# An antibody against a helical face of FliG

How do you grip a surface where oily side chains sit right beside charged ones? On the flagellar motor switch protein FliG, our site mixes leucines with amides, acids and an arginine. A binder must cover the hydrocarbon without stranding the polar groups. The structures and binding effects here are all inferred by computation, not observed.

The target sequence: MFEDIVKLSNIALQRTLKEVDNDVLTMALKGTNEEISNKINANISKRLQELIKENMEYMGPVRVRDVEQAQQKIVNVIRKLEDEGEIEISRGGTDEEFVV

The starting antibody Fv: VH: EVQLVESGGGLVQPGGSLRLSCAASGFTSNFSFVHWVRQAPGKGLEWVASIFLPIGSTYYADSVKGRFTISADTSKNTAYLQMNSLRAEDTAVYYCARELIGYSPDEDAGIDYWGQGTLVTVSS VL: DIQMTQSPSSLSASVGDRVTITCRASQDIGNYLAWYQQKPGKAPKLLIYSASYLESGVPSRFSGSRSGTDFTLTISSLQPEDFATYYCQQLDIDTDIKTFGQGTKVEIK

Backbone model:
Amino acid sequence: MFEDIVKLSNIALQRTLKEVDNDVLTMALKGTNEEISNKINANISKRLQELIKENMEYMGPVRVRDVEQAQQKIVNVIRKLEDEGEIEISRGGTDEEFVV
Amino acid sequence: EVQLVESGGGLVQPGGSLRLSCAASGFTSNFSFVHWVRQAPGKGLEWVASIFLPIGSTYYADSVKGRFTISADTSKNTAYLQMNSLRAEDTAVYYCARELIGYSPDEDAGIDYWGQGTLVTVSS
Amino acid sequence: DIQMTQSPSSLSASVGDRVTITCRASQDIGNYLAWYQQKPGKAPKLLIYSASYLESGVPSRFSGSRSGTDFTLTISSLQPEDFATYYCQQLDIDTDIKTFGQGTKVEIK
């Protein structure tokens, strides 16, 4: 689920974002909650944060299904990168035992 | 392969004008800055101007404000530097450079790709 | 306006020497500093970005560090291909100006 992006390590998230087009990321972030936005913004430059914000405004209103499709593309990139060994995911969700 | 090619340099008299071009190839569609950086003979590097793609925000060194204009045509993957009211101190090799915007919080500070430069000589 | 004071302006060193070059920013620029290498007749090449991160393909003998407004480029063991001029550049996002230091020429002793 896209909401689980907040559980990624900073390094894993940064690697994921390199595979995501900026317009896909911009669409995926429209209307998201503060927790997701804060996680993403903590893992990109201030310049990119501002540029994404400007592109969101330039896009104008968008359909919810387009946002969900963009979010799913990001989830698919995360799964692909994990399967390829490009990122290592810490499974801190409800399904996995959490170890410090 | 990522390439930047400058063109449009040459000899011009003081008060004259030149337009430099920077053609890019091999770049992805990610956000970037295009920079112009110059180097006078035997001197250090001097930043001149920048433009952010695709929005087109522009930035200038004080030494060139009001005289130089940076622009871009994203459909041609080309940036331009229009240089007016040229002076002898504008004589330099002009580099086009491209900074791909990083995704890391601290990785936005470095110009990754440089052209080979084009010489502008302002002399009577 | 941010000024970058780079030192020394030149140095002579032998292959195998440890070389240290410094830049001082006139105000706090965070980690928004890059180091470049330039050989005669060639375009600059990015070595270090964001004060301390090694650009891809750059040998590990190059490193960068920051202490406040003081930034250091270190070559741990100088190689023949390292004789060049080195520049720092500030890229602070709170200013629109991208100032270079005046350069440091590293020459063979």
């Amino acid at each position: 689920m896209f909401e689980d992006i907040v559980k990624l390590s900073n390094i894993a998230l940064q690697r994921t974002l390199k595979e995501v087009d900026n317009d896909v990321l911009t669409m995926a972030l429209k209307g998201t909650n503060e927790e997701i936005s804060n996680k993403i913004n903590a893992n990109i430059s201030k310049r990119l944060q501002e540029l994404i914000k400007e592109n969101m405004e330039y896009m104008g209103p968008v359909r919810v299904r387009d946002v969900e499709q963009a979010q799913q593309k990001i989830v698919n990139v995360i799964r692909k990168l994990e399967d390829e060994g490009e990122i290592e995911i810490s499974r801190g969700g409800t399904d996995e035992e959490f170890v410090v | 392969e990522v390439q930047l090619v400058e063109s449009g340099g040459g000899l011009v008299q003081p008060g004259g004008s030149l337009r430099l071009s920077c053609a890019a190839s091999g770049f992805t569609s990610n956000f970037s800055f295009v920079h112009w950086v110059r180097q006078a003979p035997g001197k250090g590097l001097e930043w001149v101007a920048s433009i952010f793609l695709p929005i087109g925000s522009t930035y200038y060194a004080d030494s060139v404000k009001g005289r130089f204009t940076i622009s871009a045509d994203t459909s041609k993957n080309t940036a331009y530097l229009q240089m007016n009211s040229l002076r002898a101190e504008d004589t330099a090799v002009y580099y086009c450079a491209r900074e791909l915007i990083g995704y890391s919080p601290d990785e936005d500070a470095g110009i990754d790709y440089w052209g080979q430069g084009t010489l502008v000589t302002v002399s009577s | 306006d941010i000024q970058m004071t780079q030192s020394p302006s030149s140095l002579s060193a032998s292959v195998g020497d440890r070389v240290t070059i410094t830049c001082r920013a006139s105000q706090d620029i965070g980690n928004y500093l890059a180091w470049y290498q330039q050989k005669p007749g060639k375009a600059p090449k990015l070595l270090i970005y964001s004060a301390s991160y090694l650009e891809s393909g750059v040998p590990s003998r190059f490193s960068g560090s920051r202490s406040g407004t003081d930034f250091t480029l270190t070559i741990s063991s100088l190689q023949p291909e390292d004789f060049a001029t080195y520049y720092c550049q500030q890229l602070d996002i709170d200013t629109d100006i991208k100032t270079f230091g005046q350069g440091t020429k590293v020459e063979i002793k």

HC and LC mark the antibody's heavy and light chains, each numbered sequentially; all other residues are FliG's. Each design is compared with the working design, the best so far.

## The third heavy-chain loop

We begin with proline in place of HC Asp108, and predicted binding is reduced. The aspartate's backbone hydrogen-bonds to Arg47, whereas the variant has no reliable pose. Proline's ring may restrict the loop's shape.

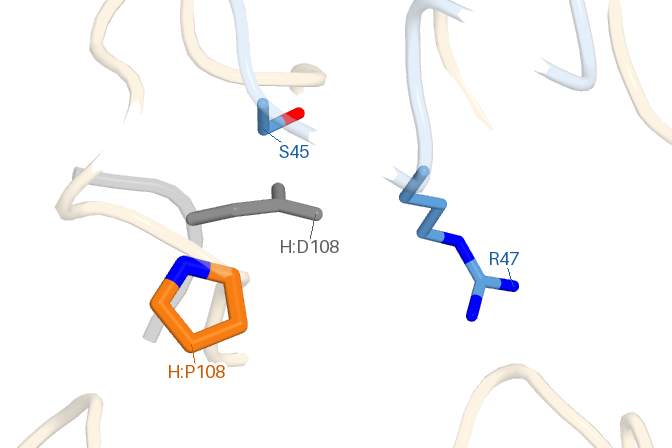
Proline in place of HC Asp108 near Ser45 and Arg47, with the old side chain gray, the new orange and target residues blue. Each close-up shows one of several predicted models, with close polar atoms joined by dashes; the text counts only contacts that most of the models share.

With asparagine in place of HC Tyr103, the antibody is predicted to bind much more tightly. Tyrosine lies against Leu17, Asn22, Ile44 and Leu48, hydrogen-bonding to Asn22 and the Val20 backbone. Asparagine gives up that packing but bonds to the backbones of both Leu17 and Val20, and HC Ile101 gains a backbone hydrogen bond to Asn22. A smaller polar group probably lets the loop settle better. This becomes the working design.

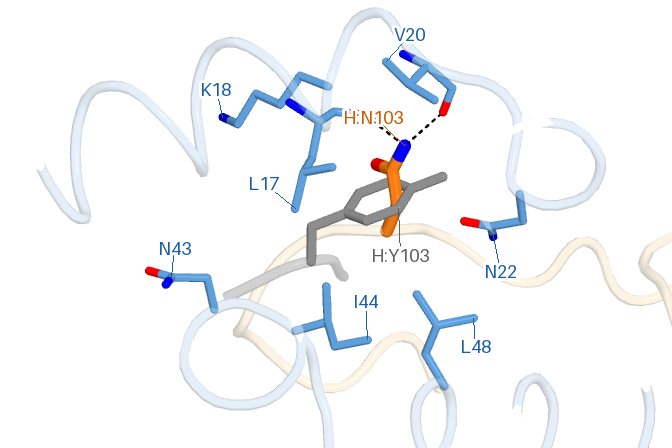
Asparagine in place of HC Tyr103, beside Leu17, Val20 and Asn22.

## Along the Leu51 helix

Isoleucine in place of HC Phe31 ranks far lower. The phenyl ring rests on Asn22, Leu48 and Leu51; with isoleucine, the complex cannot be placed with confidence. Hydrophobicity alone seems insufficient.

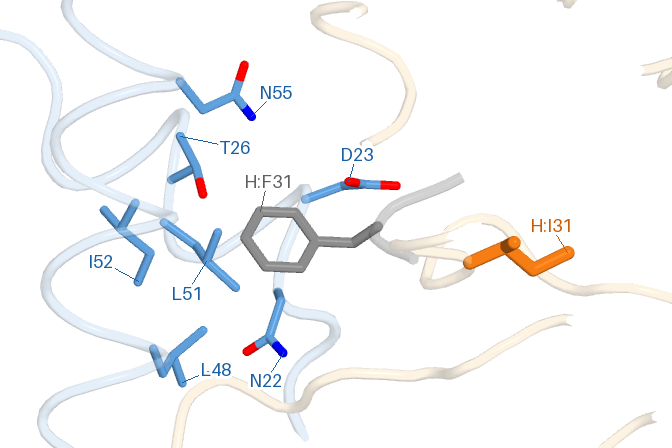
Isoleucine in place of HC Phe31, overlaid on the earlier pose near Asn22, Leu48 and Leu51.

Methionine in place of HC Ile55 comes out behind in the prediction. Isoleucine touches Glu54, Asn55 and Tyr58, while methionine loses Asn55. A short, branched side chain may fit here better than a long, flexible one.

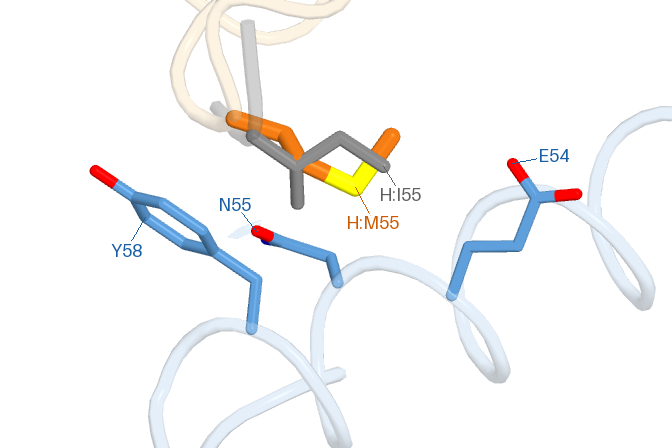
Methionine in place of HC Ile55, facing Glu54, Asn55 and Tyr58.

Glutamine in place of HC Ile101 is predicted to bind far more weakly. Both residues touch Leu51 and bond through their backbone to Asn22, so the contacts do not explain the drop. Burying an amide against leucine may be costly.

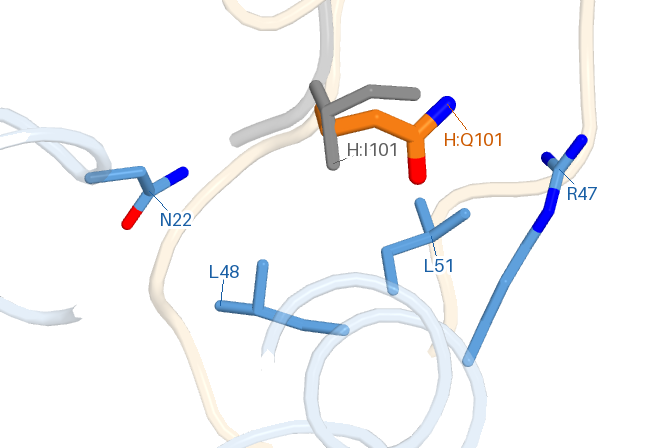
Glutamine in place of HC Ile101, near Asn22 and Leu51.

## The leucine patch and its borders

Now take arginine in place of HC Phe31, glycine in place of HC Asn103, histidine in place of LC Tyr32 and arginine in place of LC Ile93. Predicted binding is sharply reduced. The old residues supply the ring on the leucines, hydrogen bonds to the target backbone, a glancing touch on Arg47 and packing against it, respectively. The variant's pose is uncertain, and no single swap can be blamed.

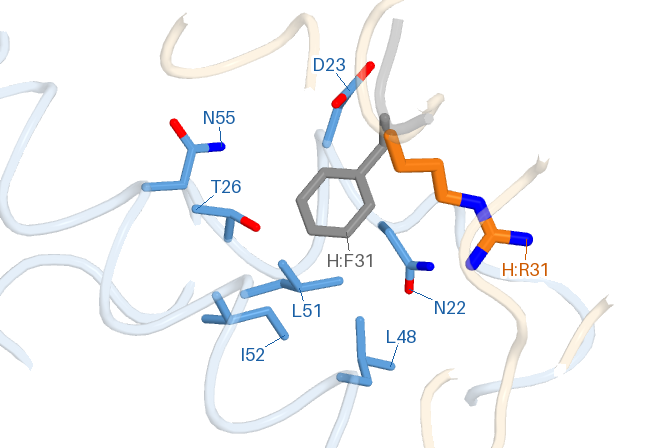
Arginine in place of HC Phe31, overlaid on the earlier pose near Leu48 and Leu51.

Valine in place of HC Phe31 is predicted to destabilize the complex greatly. Again no dependable pose emerges. Like isoleucine, valine probably cannot span Asn22, Leu48 and Leu51 as the flat ring does.

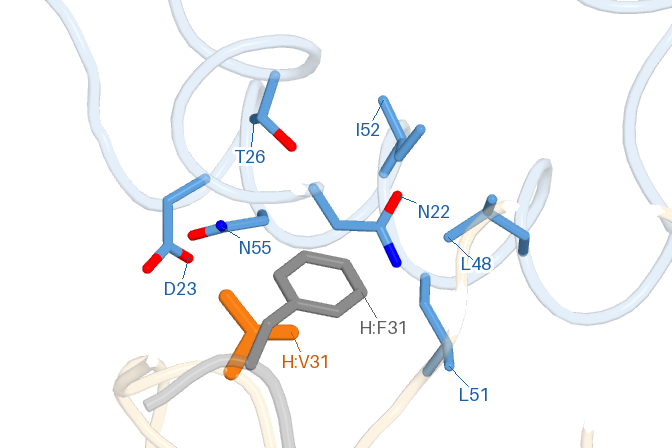
Valine in place of HC Phe31, overlaid on the earlier pose near Asn22, Leu48 and Leu51.

Valine in place of HC Asn103 ranks lower. It packs against Leu17 and Leu48 but forfeits the hydrogen bonds to the Leu17 and Val20 backbones. Those backbone groups apparently prefer a polar neighbor. We keep asparagine.

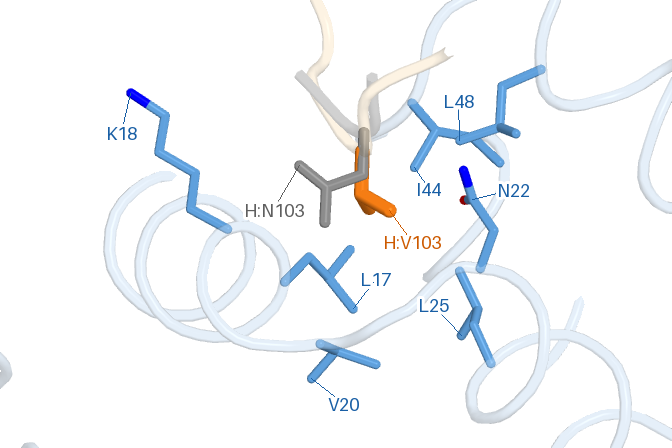
Valine in place of HC Asn103, near Leu17, Val20 and Leu48.

## The light chain at Arg47

With glutamate in place of LC Asp96, predicted binding is improved. Aspartate makes no lasting contact with FliG, while glutamate forms a salt bridge with Arg47. The extra methylene plausibly eases the reach. We carry this swap forward.

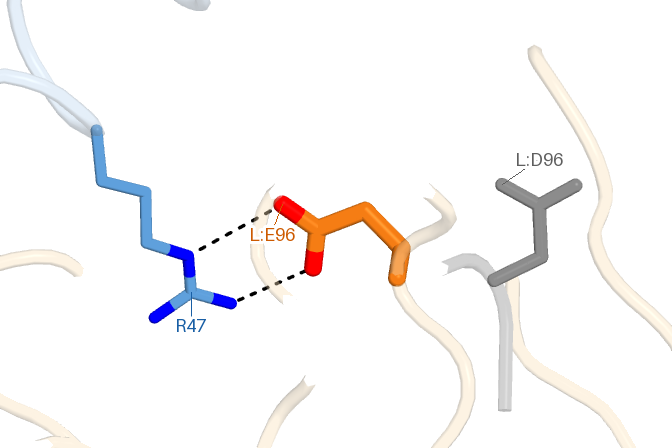
Glutamate in place of LC Asp96 at Arg47, with the old binder overlaid on the new pose.

Glutamate in place of LC Ile93 leaves predicted binding essentially unchanged. Isoleucine packs against Arg47; the acid only grazes Lys46 and Arg47, forming no salt bridge. Nearby opposite charge seems to offer no net gain, so isoleucine stays.

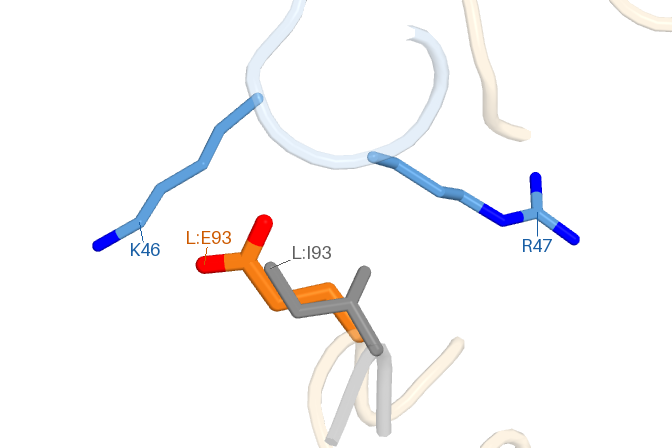
Glutamate in place of LC Ile93, near Lys46 and Arg47.

## Across the heavy-chain surface

The next design has threonine in place of HC Ile55, serine in place of both HC Gly102 and HC Asn103, and tyrosine in place of HC Asp108. It comes out ahead in the prediction. Threonine keeps the packing on Asn55 and Tyr58 and adds a hydrogen bond to Glu54. HC Ser57 also bonds to Glu54 now, and HC Ser29 to Asp23.

HC Ser102, like the glycine, only brushes the target. HC Ser103 and HC Tyr108 trade their predecessors' hydrogen bonds for light touches. The new polar contacts may outweigh those losses, but we cannot credit any one swap. All four enter the working design.

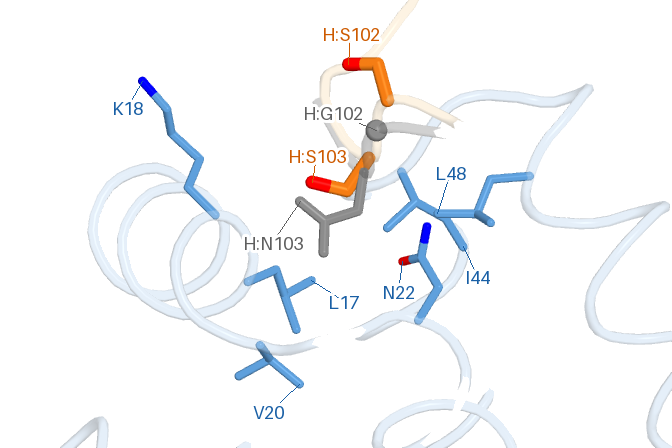
Serines in place of HC Gly102 and HC Asn103, near Leu17, Asn22 and Leu48.

Aspartate in place of HC Glu99 ranks much lower. Either acid forms a salt bridge with Arg47, and the variant even adds contacts elsewhere, so the contacts leave this unexplained. Perhaps the shorter side chain makes its bridge under strain.

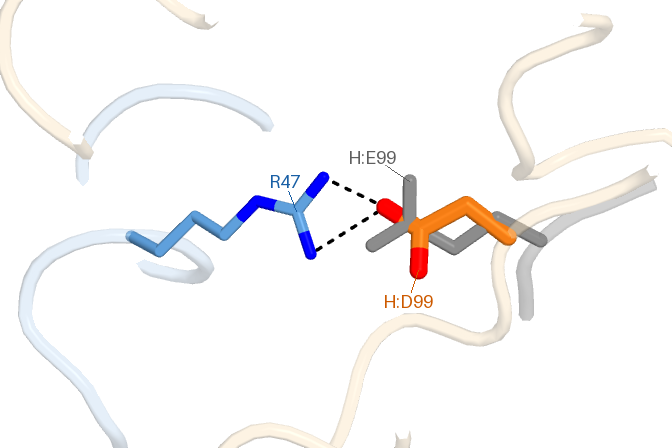
Aspartate in place of HC Glu99, facing Arg47.

Consider glutamine in place of HC Phe33, phenylalanine in place of HC Pro54, tryptophan in place of HC Pro105 and aspartate in place of LC Glu96. Together they are predicted to bind much more weakly. Glutamine exchanges packing on Leu51 for a hydrogen bond to Arg47. Phenylalanine loses proline's contact with Asn55, and neighboring HC Thr55 loses its bond to Glu54. Tryptophan retains the packing on Gln14, Asn43 and Ile44 and bonds to Gln14, while aspartate still bridges to Arg47. A looser hold on the Leu51 helix may be responsible, though the swaps cannot be separated.

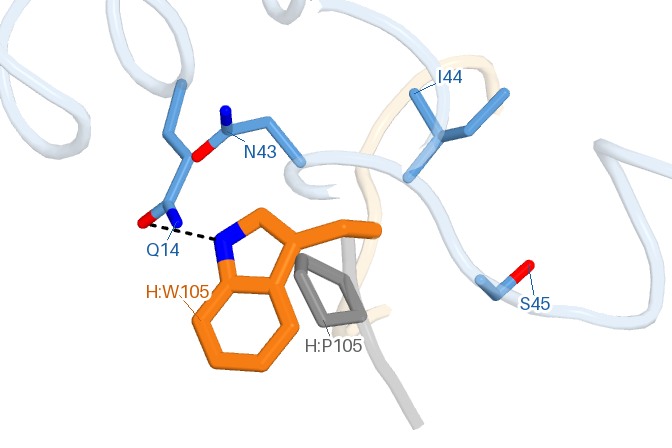
Tryptophan in place of HC Pro105, beside Gln14, Asn43 and Ile44.

## Around Leu51 and Asn55

Predicted binding is greatly reduced with leucine in place of HC Pro54. Both pack against Asn55, so the explanation may lie in loop shape, which proline constrains.

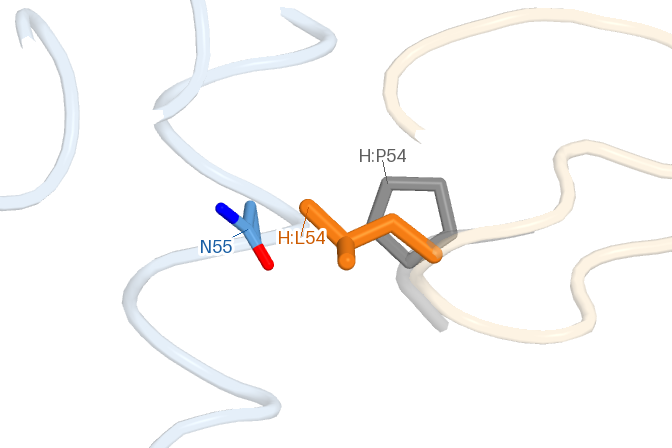
Leucine in place of HC Pro54, next to Asn55.

Tryptophan in place of both HC Phe31 and HC Phe33, with serine in place of HC Phe52 and phenylalanine in place of HC Thr55, comes out far behind in the prediction. HC Trp31 preserves the old ring's contacts and adds a hydrogen bond to Asp23. But HC Trp33 shifts from Leu51 to Arg47, HC Ser52 only skims Leu51, and HC Phe55 keeps Tyr58 while losing Glu54 and Asn55. Uncovering Leu51 is one plausible cost of the combination.

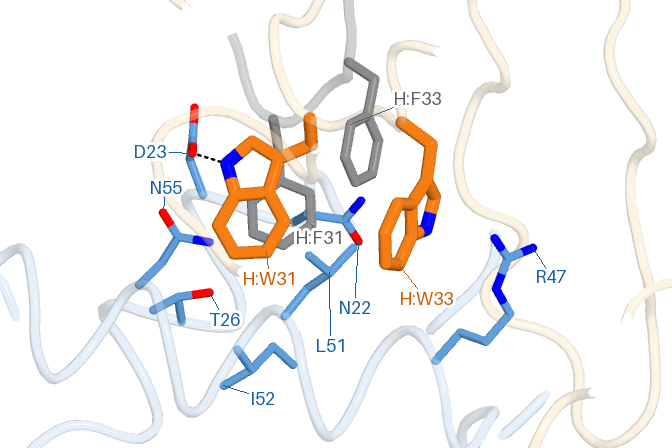
Tryptophans in place of HC Phe31 and HC Phe33, near Asp23, Arg47 and Leu51.

Phenylalanine in place of HC Ile101 is predicted to destabilize the complex substantially. It keeps the Leu51 contact and the backbone bond to Asn22, and adds packing on Arg47 and Leu48, but HC Thr55 loses touch with Asn55. Taken with the glutamine result, this suggests that shape matters here as well as hydrophobicity.

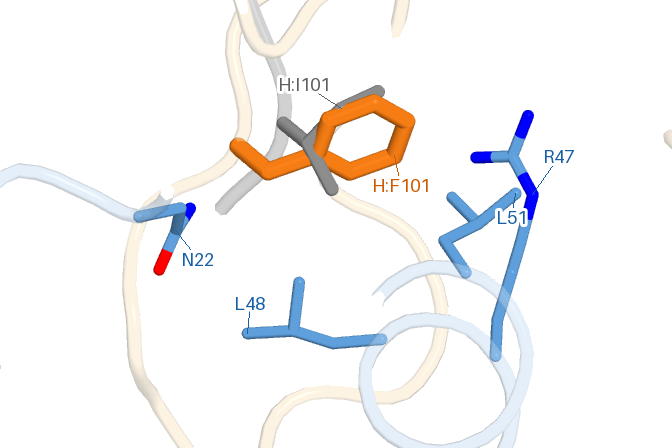
Phenylalanine in place of HC Ile101, among Asn22, Arg47, Leu48 and Leu51.

## What this face of FliG wants

The best design carries HC Thr55, HC Ser102, HC Ser103, HC Tyr108 and LC Glu96. It ranks far above the start, with a confidently predicted interface.

Its sequence: VH: EVQLVESGGGLVQPGGSLRLSCAASGFTSNFSFVHWVRQAPGKGLEWVASIFLPTGSTYYADSVKGRFTISADTSKNTAYLQMNSLRAEDTAVYYCARELISSSPDEYAGIDYWGQGTLVTVSS VL: DIQMTQSPSSLSASVGDRVTITCRASQDIGNYLAWYQQKPGKAPKLLIYSASYLESGVPSRFSGSRSGTDFTLTISSLQPEDFATYYCQQLDIDTEIKTFGQGTKVEIK

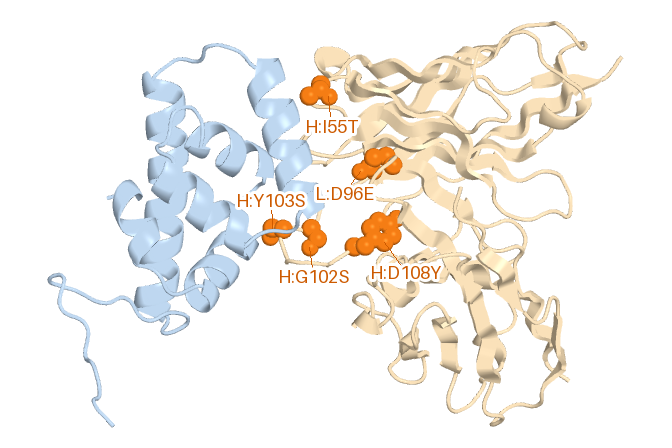
The final complex, with FliG pale blue, the antibody pale orange and changed side chains as orange spheres.

The predictions favor a hydrophobic cover for Leu51: an aromatic ring at HC 31 and isoleucine at HC 101, supported by HC Phe33 and HC Phe52, neither of which is varied alone. For Arg47, they favor the reach of glutamate at both HC 99 and LC 96. Around the rim, they favor a small polar residue at HC 103 and proline at HC 54, while HC Thr55, introduced with other swaps, offers Glu54 a hydroxyl.

By the same predictions, avoid branched aliphatics at HC 31, amides or rings at HC 101, shortened acids at Arg47, methionine at HC 55 and proline at HC 108. Added contacts alone do not promise tighter predicted binding.